Client: The target is the type IV secretory pathway protease TraF from Bradyrhizobium: MLASFAAGTPLVIYNASGSAPLGFYYLAQRLPGKGELAVLRPTPAIELLLVAHDIMPVPVPLLKQVAATPSEEVCRSKEPPGTISVNGQVLAEVQATDRAGRPLPAWDGCVHLVDGEYFLLQPHPFSFDSRYFGPILRCDILGVAFPIWTWNPDG

The starting antibody Fv, numbered sequentially along each chain, is: VH: EVQLVESGGGLVQPGRSLRLSCTTSGFTFSNNFMSWFRQAPGKGLEWVGFISIESDGATAEYAAFVKGRFTISRDDSRSIAYLQMTSLKPEDTAVYYCSRIDVRYRDIEYWGQGTLVTVSS VL: DILMTQTPLSLSVTPGQPASISCKSSQSLEYLGGYQYLYWYLQKPGQSPQLLIYEGSKRASGVPERFSGSGSGTDFTLKIRRVEAEDVGVYYCMQDQRKTATFGQGTKVEIK

Predicted structure:
Amino acid sequence: MLASFAAGTPLVIYNASGSAPLGFYYLAQRLPGKGELAVLRPTPAIELLLVAHDIMPVPVPLLKQVAATPSEEVCRSKEPPGTISVNGQVLAEVQATDRAGRPLPAWDGCVHLVDGEYFLLQPHPFSFDSRYFGPILRCDILGVAFPIWTWNPDG
Amino acid sequence: EVQLVESGGGLVQPGRSLRLSCTTSGFTFSNNFMSWFRQAPGKGLEWVGFISIESDGATAEYAAFVKGRFTISRDDSRSIAYLQMTSLKPEDTAVYYCSRIDVRYRDIEYWGQGTLVTVSS
Amino acid sequence: DILMTQTPLSLSVTPGQPASISCKSSQSLEYLGGYQYLYWYLQKPGQSPQLLIYEGSKRASGVPERFSGSGSGTDFTLKIRRVEAEDVGVYYCMQDQRKTATFGQGTKVEIK
């Protein structure tokens, strides 16, 4: 079920994406802290990327963990393999292409997150998150997701 | 105070049907997933199934040993959850408990006191 | 089907002494981010079950600090630092990794 496109903000959301546990989550209407699961409303640009890379039907909210908050520095390295670091600590690798060999969005260098900016990064190696589309604005965050009844994909 | 009271248990013959009710009070029923569990006399716990909230489509899931025979439903206007049991077997003999999972307070579970279902010739 | 095996099945404890209960699953209960699909319940004599631990190690609301859960993957442990008279009952582990849930066979804890 795709509750993200209904008018208003739903109390319970369903996650169908394997980058986080599948199933039912409570949506708390507040800004997320570091380490919490943010519920992202994709921007039109992100929606186009999701479709172009066969990731999710559009429009769908995304559940991604907050890896960095305002005042932190996030860097994406140029040299292969690409990496994401937060305050100098490497947290993830970046894929050059999706599973079909299509190039994924690239950026490089460092960004200092300002007020209202969040960097979202899941542990899943193929998660489509800020490692490709950069920081997310506060206004695109619906809230924080907390599991109610969840399960592993391919149970 | 939060209350869950199961009712509708009793002695039934194999192959027959029975509907259990879980009457609730003291919380906002519409914000709660409802689960059913059972415990055969002198045995351990088994999960039966759950039902999600109406705003999320009231989706239900079941344990394999009851799937196709049991149906969970909810009546939010009365704050009651139901377990409809059909094609009952002796191995369905158990105390049946309902439980709630508040969508906002995931670290809290409340259970009813149970109702005994005995399936015997 | 994920099989949940508890040991021991029965445990007699002197008040004030520690207790430890093991739960092993036939498959890993871990998912991304270290999430553990493992719960502990206590059923006191004559009462309905109550949740003690969720996500492998998080105490449910109102559960005393003497209870702790640990472990990951297939091996989990419930510990009671100092057993009290009110802690008697049957302890169950449960998993819900595959959308459906199964329990261990239970561990009866008694005061000697």
């Amino acid at each position: 079920m795709l509750a993200s496109f209904a008018a208003g903000t739903p109390l319970v959301i369903y996650n169908a994406s394997g980058s986080a546990p599948l199933g039912f989550y409570y949506l708390a209407q507040r800004l997320p802290g570091k380490g919490e699961l943010a519920v992202l409303r994709p921007t039109p640009a992100i929606e186009l990327l999701l479709v172009a890379h066969d990731i999710m039907p559009v429009p769908v909210p995304l559940l991604k963990q907050v890896a960095a908050t305002p005042s932190e520095e996030v860097c994406r390295s140029k040299e292969p393999p690409g990496t994401i670091s937060v305050n100098g600590q490497v947290l993830a690798e970046v894929q050059a292409t999706d599973r079909a060999g299509r190039p994924l969005p690239a950026w490089d260098g460092c960004v200092h997150l300002v007020d209202g900016e969040y960097f979202l990064l899941q542990p899943h190696p193929f998660s489509f998150d800020s490692r490709y589309f950069g920081p997310i604005l506060r206004c695109d965050i619906l809230g924080v997701a907390f599991p109610i009844w969840t399960w592993n994909p391919d149970g | 105070e939060v209350q869950l009271v199961e009712s509708g248990g009793g002695l039934v013959q194999p192959g027959r049907s029975l509907r259990l009710s879980c009457t609730t009070s003291g919380f906002t029923f519409s914000n709660n997933f409802m689960s059913w569990f059972r415990q055969a006399p002198g045995k351990g716990l088994e999960w039966v199934g759950f039902i999600s909230i109406e705003s999320d489509g009231a989706t239900a899931e079941y344990a394999a040993f009851v799937k196709g025979r049991f149906t969970i439903s909810r009546d939010d206007s009365r704050s009651i959850a139901y377990l409809q049991m059909t094609s009952l077997k002796p191995e369905d003999t158990a105390v049946y408990y309902c439980s709630r999972i508040d969508v906002r307070y995931r670290d809290i579970e409340y259970w009813g006191q149970g109702t005994l279902v005995t399936v015997s010739s | 089907d994920i099989l949940m095996t508890q040991t021991p099945l029965s445990l007699s404890v002197t008040p004030g002494q520690p207790a430890s209960i093991s739960c092993k699953s036939s498959q890993s209960l871990e998912y991304l981010g270290g999430y553990q699909y493992l719960y502990w319940y206590l059923q006191k004599p004559g009462q309905s079950p109550q949740l003690l631990i969720y996500e492998g190690s998080k105490r449910a609301s109102g559960v005393p600090e003497r209870f702790s859960g640990s472990g990951s993957g297939t091996d989990f442990t419930l510990k009671i630092r100092r057993v009290e008279a009110e802690d008697v009952g049957v302890y169950y582990c449960m998993q819900d990794q595959r959308k459906t849930a199964t329990f261990g066979q239970g561990t009866k804890v008694e005061i000697k």

Consultant: Every structure and binding outcome here comes from computed models of the complex, not from measurement.

Client: VL Lys99 touches TraF Trp151, and its backbone hydrogen-bonds to TraF Trp149. What does Lys99Gly do?

Consultant: The variant ranks worse than the start, and the model cannot place it reliably. Glycine may cost both the side-chain contact and the stiffness that positions the backbone.

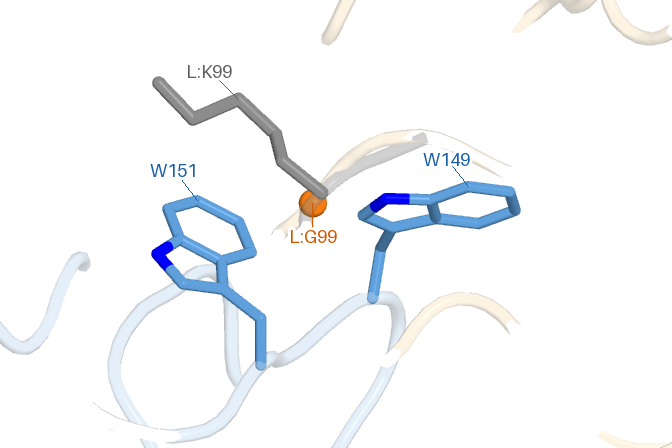
VL Lys99Gly beside TraF Trp149 and Trp151, with the old side chain gray, the new orange and target residues blue. Only one of the repeated predictions is pictured each time, with dashes for its possible hydrogen bonds; the description keeps to bonds found in a majority of the models.

Client: VH Arg104 lies against TraF Tyr26, while VL Arg98 hydrogen-bonds to the backbone of TraF Asp154 and Gly155. What about VH Arg104Tyr with VL Arg98Leu?

Consultant: The pair underperforms in silico, with no dependable pose. Leucine cannot make those side-chain hydrogen bonds, but either edit could be responsible.

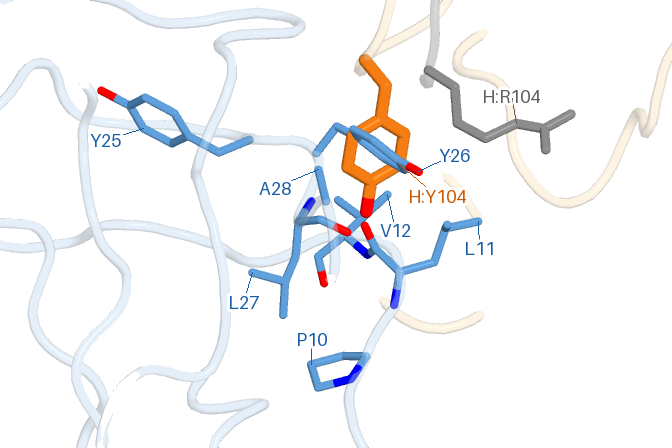
VH Arg104Tyr, laid onto the earlier pose, with TraF Pro10 to Val12 and Tyr25 to Ala28.

Client: And VL Arg98Tyr alone, at that same contact with TraF's tail?

Consultant: It is predicted to diminish binding, so the start remains the current lead. The pose is again uncertain, though arginine may suit the tail's backbone oxygens better than a ring does.

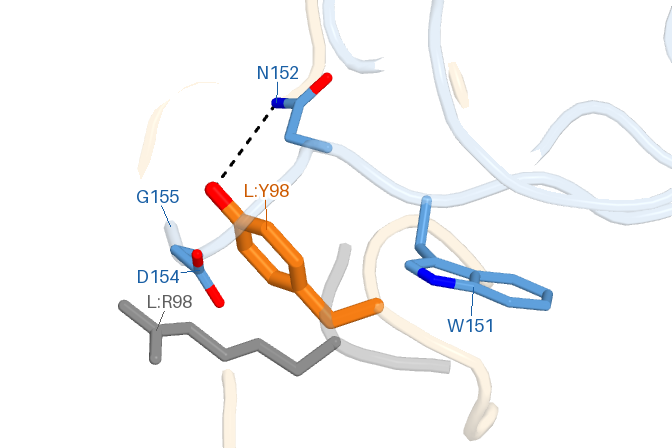
VL Arg98Tyr with TraF Trp151, Asn152, Asp154 and Gly155.

Client: VH Asp56, in CDR-H2, rests against TraF Val12 and Phe24. How does Asp56Thr fare?

Consultant: It ranks better and becomes the current lead. Threonine keeps both contacts, and its neutral, methyl-bearing side chain probably suits this greasy patch better than a charge. Elsewhere, VL Asp96 and Ala101 reach TraF Trp149, while VL Gln97 lets go of TraF Asn152.

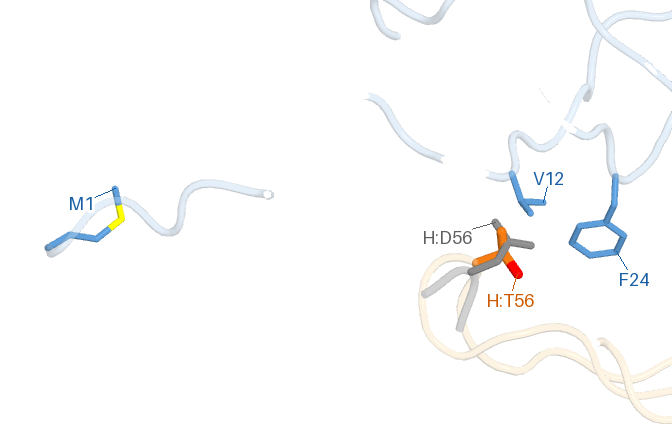
VH Asp56Thr with TraF Met1, Val12 and Phe24.

Client: Back at VL Lys99, beside TraF Trp149 and Trp151, what happens with Lys99Tyr?

Consultant: That variant ranks far worse, and no trustworthy pose emerges. With glycine also unfavorable, I infer that the site prefers a long, slender side chain that can lie along a tryptophan.

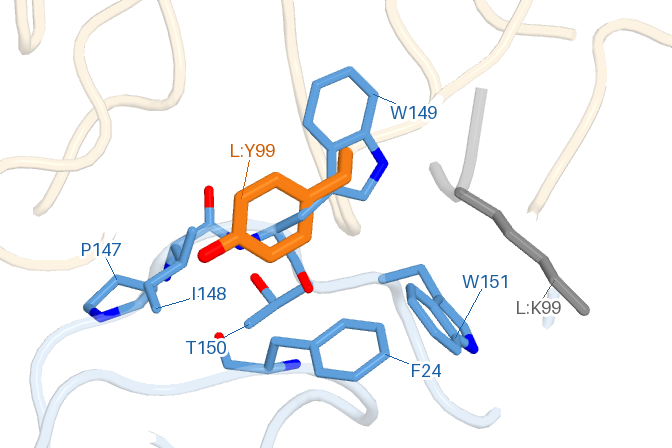
VL Lys99Tyr, laid onto the earlier pose, with TraF Phe24 and Pro147 to Trp151.

Client: VL Asp96, in CDR-L3, now touches TraF Trp149. What if Asp96Lys reverses its charge?

Consultant: The ranking is about unchanged, and the edit is not kept. Lysine retains that contact and hydrogen-bonds to the TraF Ile148 backbone, and VL Gln97 regains TraF Asn152. However, VH Arg106 loses TraF Ile148 and VL Leu32 loses TraF Pro21, so the changes may cancel.

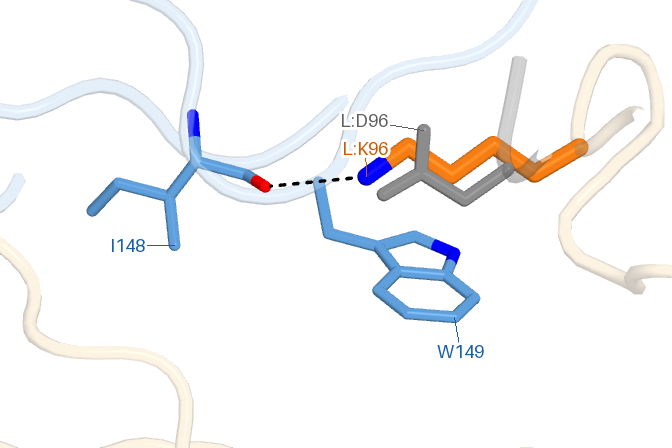
VL Asp96Lys with TraF Ile148 and Trp149.

Client: In the current lead, VL Tyr37 of CDR-L1 touches TraF Pro147 and hydrogen-bonds to TraF Thr150. What does Tyr37Phe do?

Consultant: By the model, it is far more likely to bind, and it becomes the current lead. The ring settles among TraF Pro21, Thr150, Trp151 and Asn152. Hydrogen bonds also form from VH Arg106 to the TraF Ile148 backbone and from VL Tyr31 to the TraF Gly18 backbone. Removing the hydroxyl probably lets the ring fit more snugly and its neighbors align.

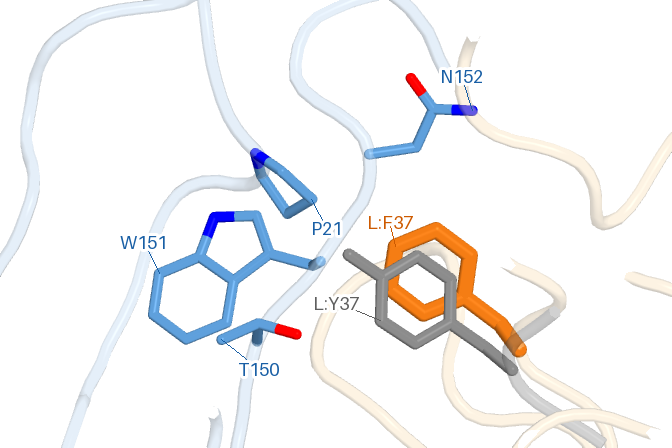
VL Tyr37Phe, with the old binder laid onto the new pose, among TraF Pro21, Thr150, Trp151 and Asn152.

Client: Nearby, VL Gly33 only grazes TraF Pro123. How about Gly33Val?

Consultant: It ranks worse. Valine merely brushes TraF Gln65. Despite gains elsewhere, VL Tyr31 loses TraF Pro153 and VH Phe33 loses TraF Trp149. A branched residue may distort the loop while adding little of its own.

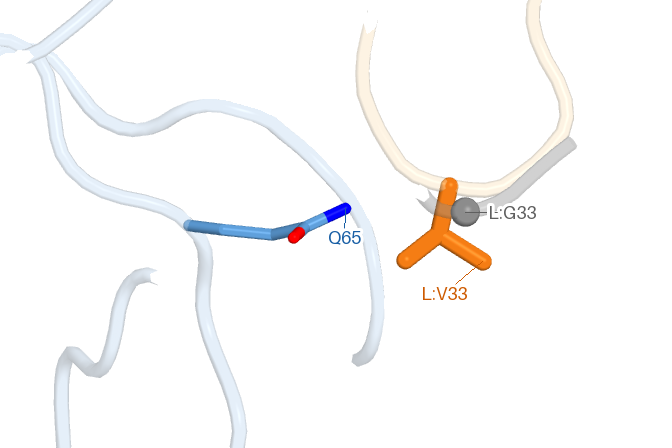
VL Gly33Val, with the old binder laid onto the new pose, near TraF Gln65.

Client: VH Phe50 contacts TraF Phe24 and Trp149, whereas VL Gly34 has no consistent partner. What comes of VH Phe50Leu with VL Gly34Ala?

Consultant: Together they outperform the current lead in silico, and both carry forward. The leucine keeps only TraF Trp149, and the alanine skims TraF Pro123. VH Glu61 replaces VH Trp47 against that tryptophan, while VL Tyr31 gains contact with TraF Gly18 and Asn152. Leucine might ease crowding, or alanine might steady CDR-L1, but their effects cannot be separated.

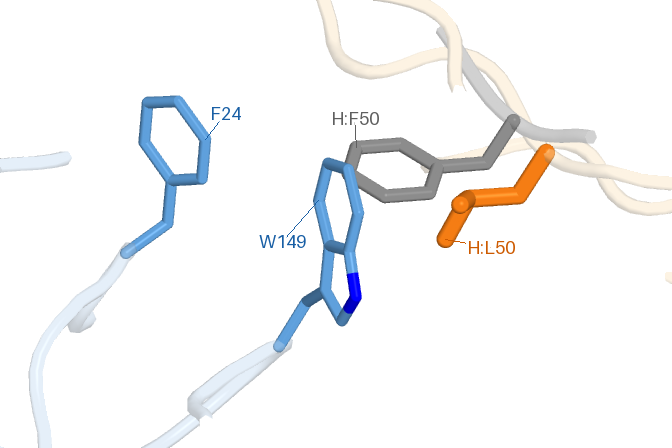
VH Phe50Leu with TraF Phe24 and Trp149.

Client: VH Ala58 makes no lasting contact, and VL Gln97 holds TraF Asn152 through backbone and side chain. What about VH Ala58Gly with VL Gln97Ser?

Consultant: They rank about level with the current lead, which stays. Glycine also finds no partner, and serine keeps only the backbone-to-backbone hydrogen bond. That suggests the glutamine side chain is dispensable.

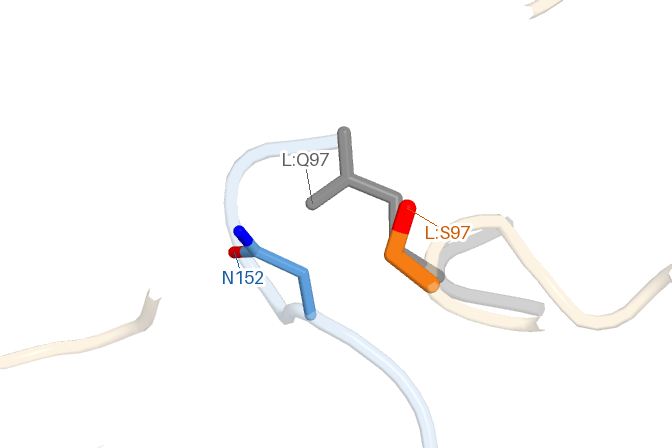
VL Gln97Ser with TraF Asn152.

Client: VL Asp96 now lightly touches TraF Thr150 and Trp151. How does Asp96Trp do?

Consultant: It is predicted to diminish binding. The new ring lies against TraF Ile148 and Trp149, but the pose shifts. VH Ser52 and Thr59 gain contacts, while VL Tyr31 loses TraF Gly18 and Asn152. Since flexible lysine is tolerated in an earlier lead, rigid bulk seems the likelier problem than lost charge.

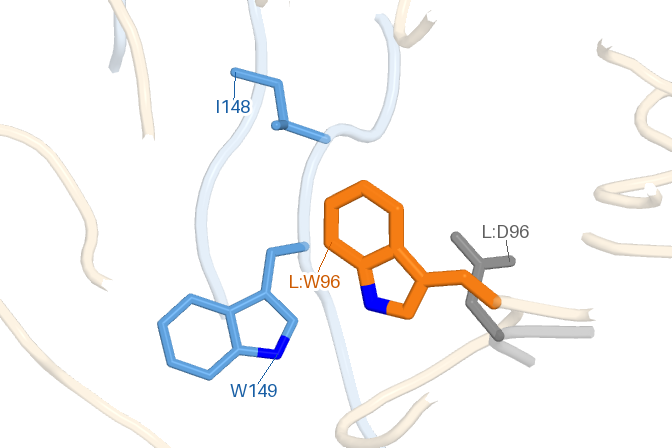
VL Asp96Trp, with the old binder laid onto the new pose, beside TraF Ile148 and Trp149.

Client: VH Asn31 meets TraF Pro10, and VL Leu32 meets TraF Pro123 and His124. What do VH Asn31Gln and VL Leu32Ile do together?

Consultant: The variant underperforms in silico. Glutamine only grazes TraF Thr9 and Pro10, while isoleucine keeps the same partners. These small differences do not clearly explain the result.

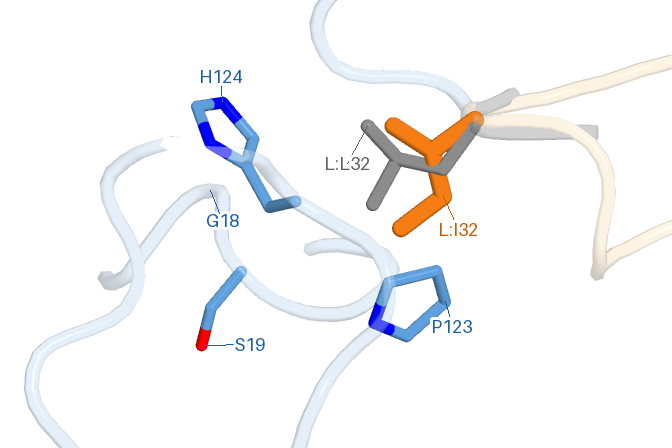
VL Leu32Ile with TraF Gly18, Ser19, Pro123 and His124.

Client: And VH Asn31Asp, at that same TraF Pro10 contact, with VH Ile101Thr, where isoleucine has no stable partner?

Consultant: Predicted binding is much the same, so neither is kept. Aspartate brushes TraF Leu11, and threonine remains unengaged. VH Arg106 trades its hold on TraF Ile148 for contact with Pro147, perhaps a roughly even exchange.

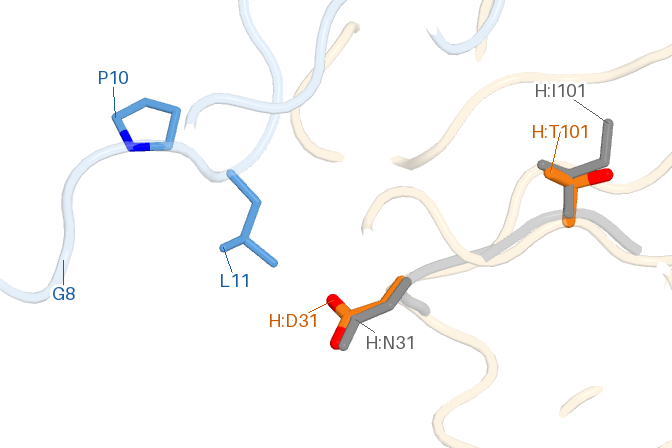
VH Asn31Asp and Ile101Thr with TraF Gly8, Pro10 and Leu11.

Client: VH Thr56 touches TraF Val12 and Phe24, and VL Gln97 still hydrogen-bonds to TraF Asn152. What about VH Thr56Ala with VL Gln97Tyr?

Consultant: The model makes this variant less likely to bind. Alanine no longer reaches TraF Val12. Tyrosine keeps backbone bonding to TraF Asn152 but lacks the side-chain bond, and VL Arg98 slips off TraF Gly155. Either the shorter VH residue or the bulkier VL residue could be the cause.

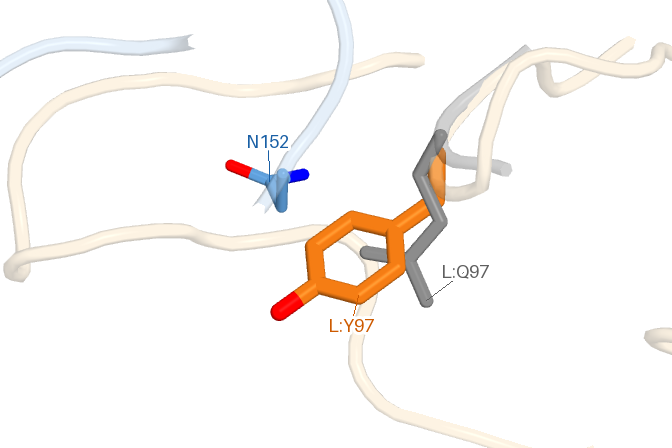
VL Gln97Tyr with TraF Asn152.

Client: Which design comes out best overall?

Consultant: The one carrying VH Phe50Leu and Asp56Thr with VL Gly34Ala and Tyr37Phe. It ranks far better than the start, and its interface is confidently predicted: VH: EVQLVESGGGLVQPGRSLRLSCTTSGFTFSNNFMSWFRQAPGKGLEWVGLISIESTGATAEYAAFVKGRFTISRDDSRSIAYLQMTSLKPEDTAVYYCSRIDVRYRDIEYWGQGTLVTVSS VL: DILMTQTPLSLSVTPGQPASISCKSSQSLEYLGAYQFLYWYLQKPGQSPQLLIYEGSKRASGVPERFSGSGSGTDFTLKIRRVEAEDVGVYYCMQDQRKTATFGQGTKVEIK

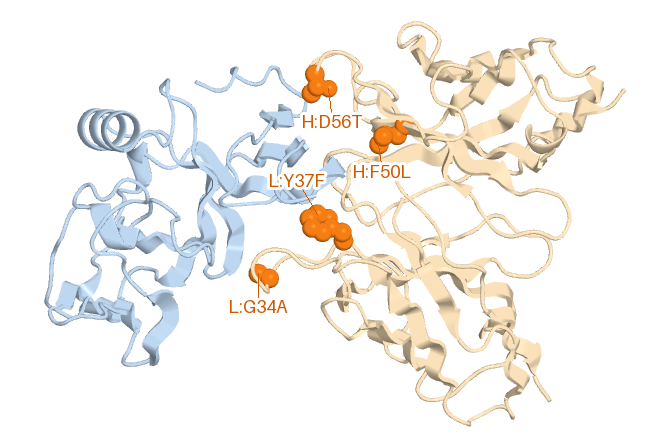
The final complex, with TraF pale blue, the binder pale orange and side chains that differ from the start as orange spheres.

Client: So what does TraF want from a binder?

Consultant: The predictions favor largely nonpolar cover for its strand residues Val12, Phe24, Ile148 and Trp149. VH Phe33, Leu50, Ile53, Thr56 and Val103 supply it, with threonine preferred to aspartate at VH 56. The clearest gain comes from a ring without a hydroxyl at VL 37, against TraF Pro21, Trp151 and Asn152.

Around that core, they favor hydrogen bonds from VL Tyr31 to TraF Gly18, VH Arg106 to TraF Ile148, and the backbones of VL Gln97 and Lys99 to TraF Asn152 and Trp149, respectively. They support keeping long, basic side chains at VL 98 and 99. They disfavor tyrosine at either position, glycine at VL 99, valine at VL 33 and tryptophan at VL 96, where added local contact appears to cost the fit elsewhere.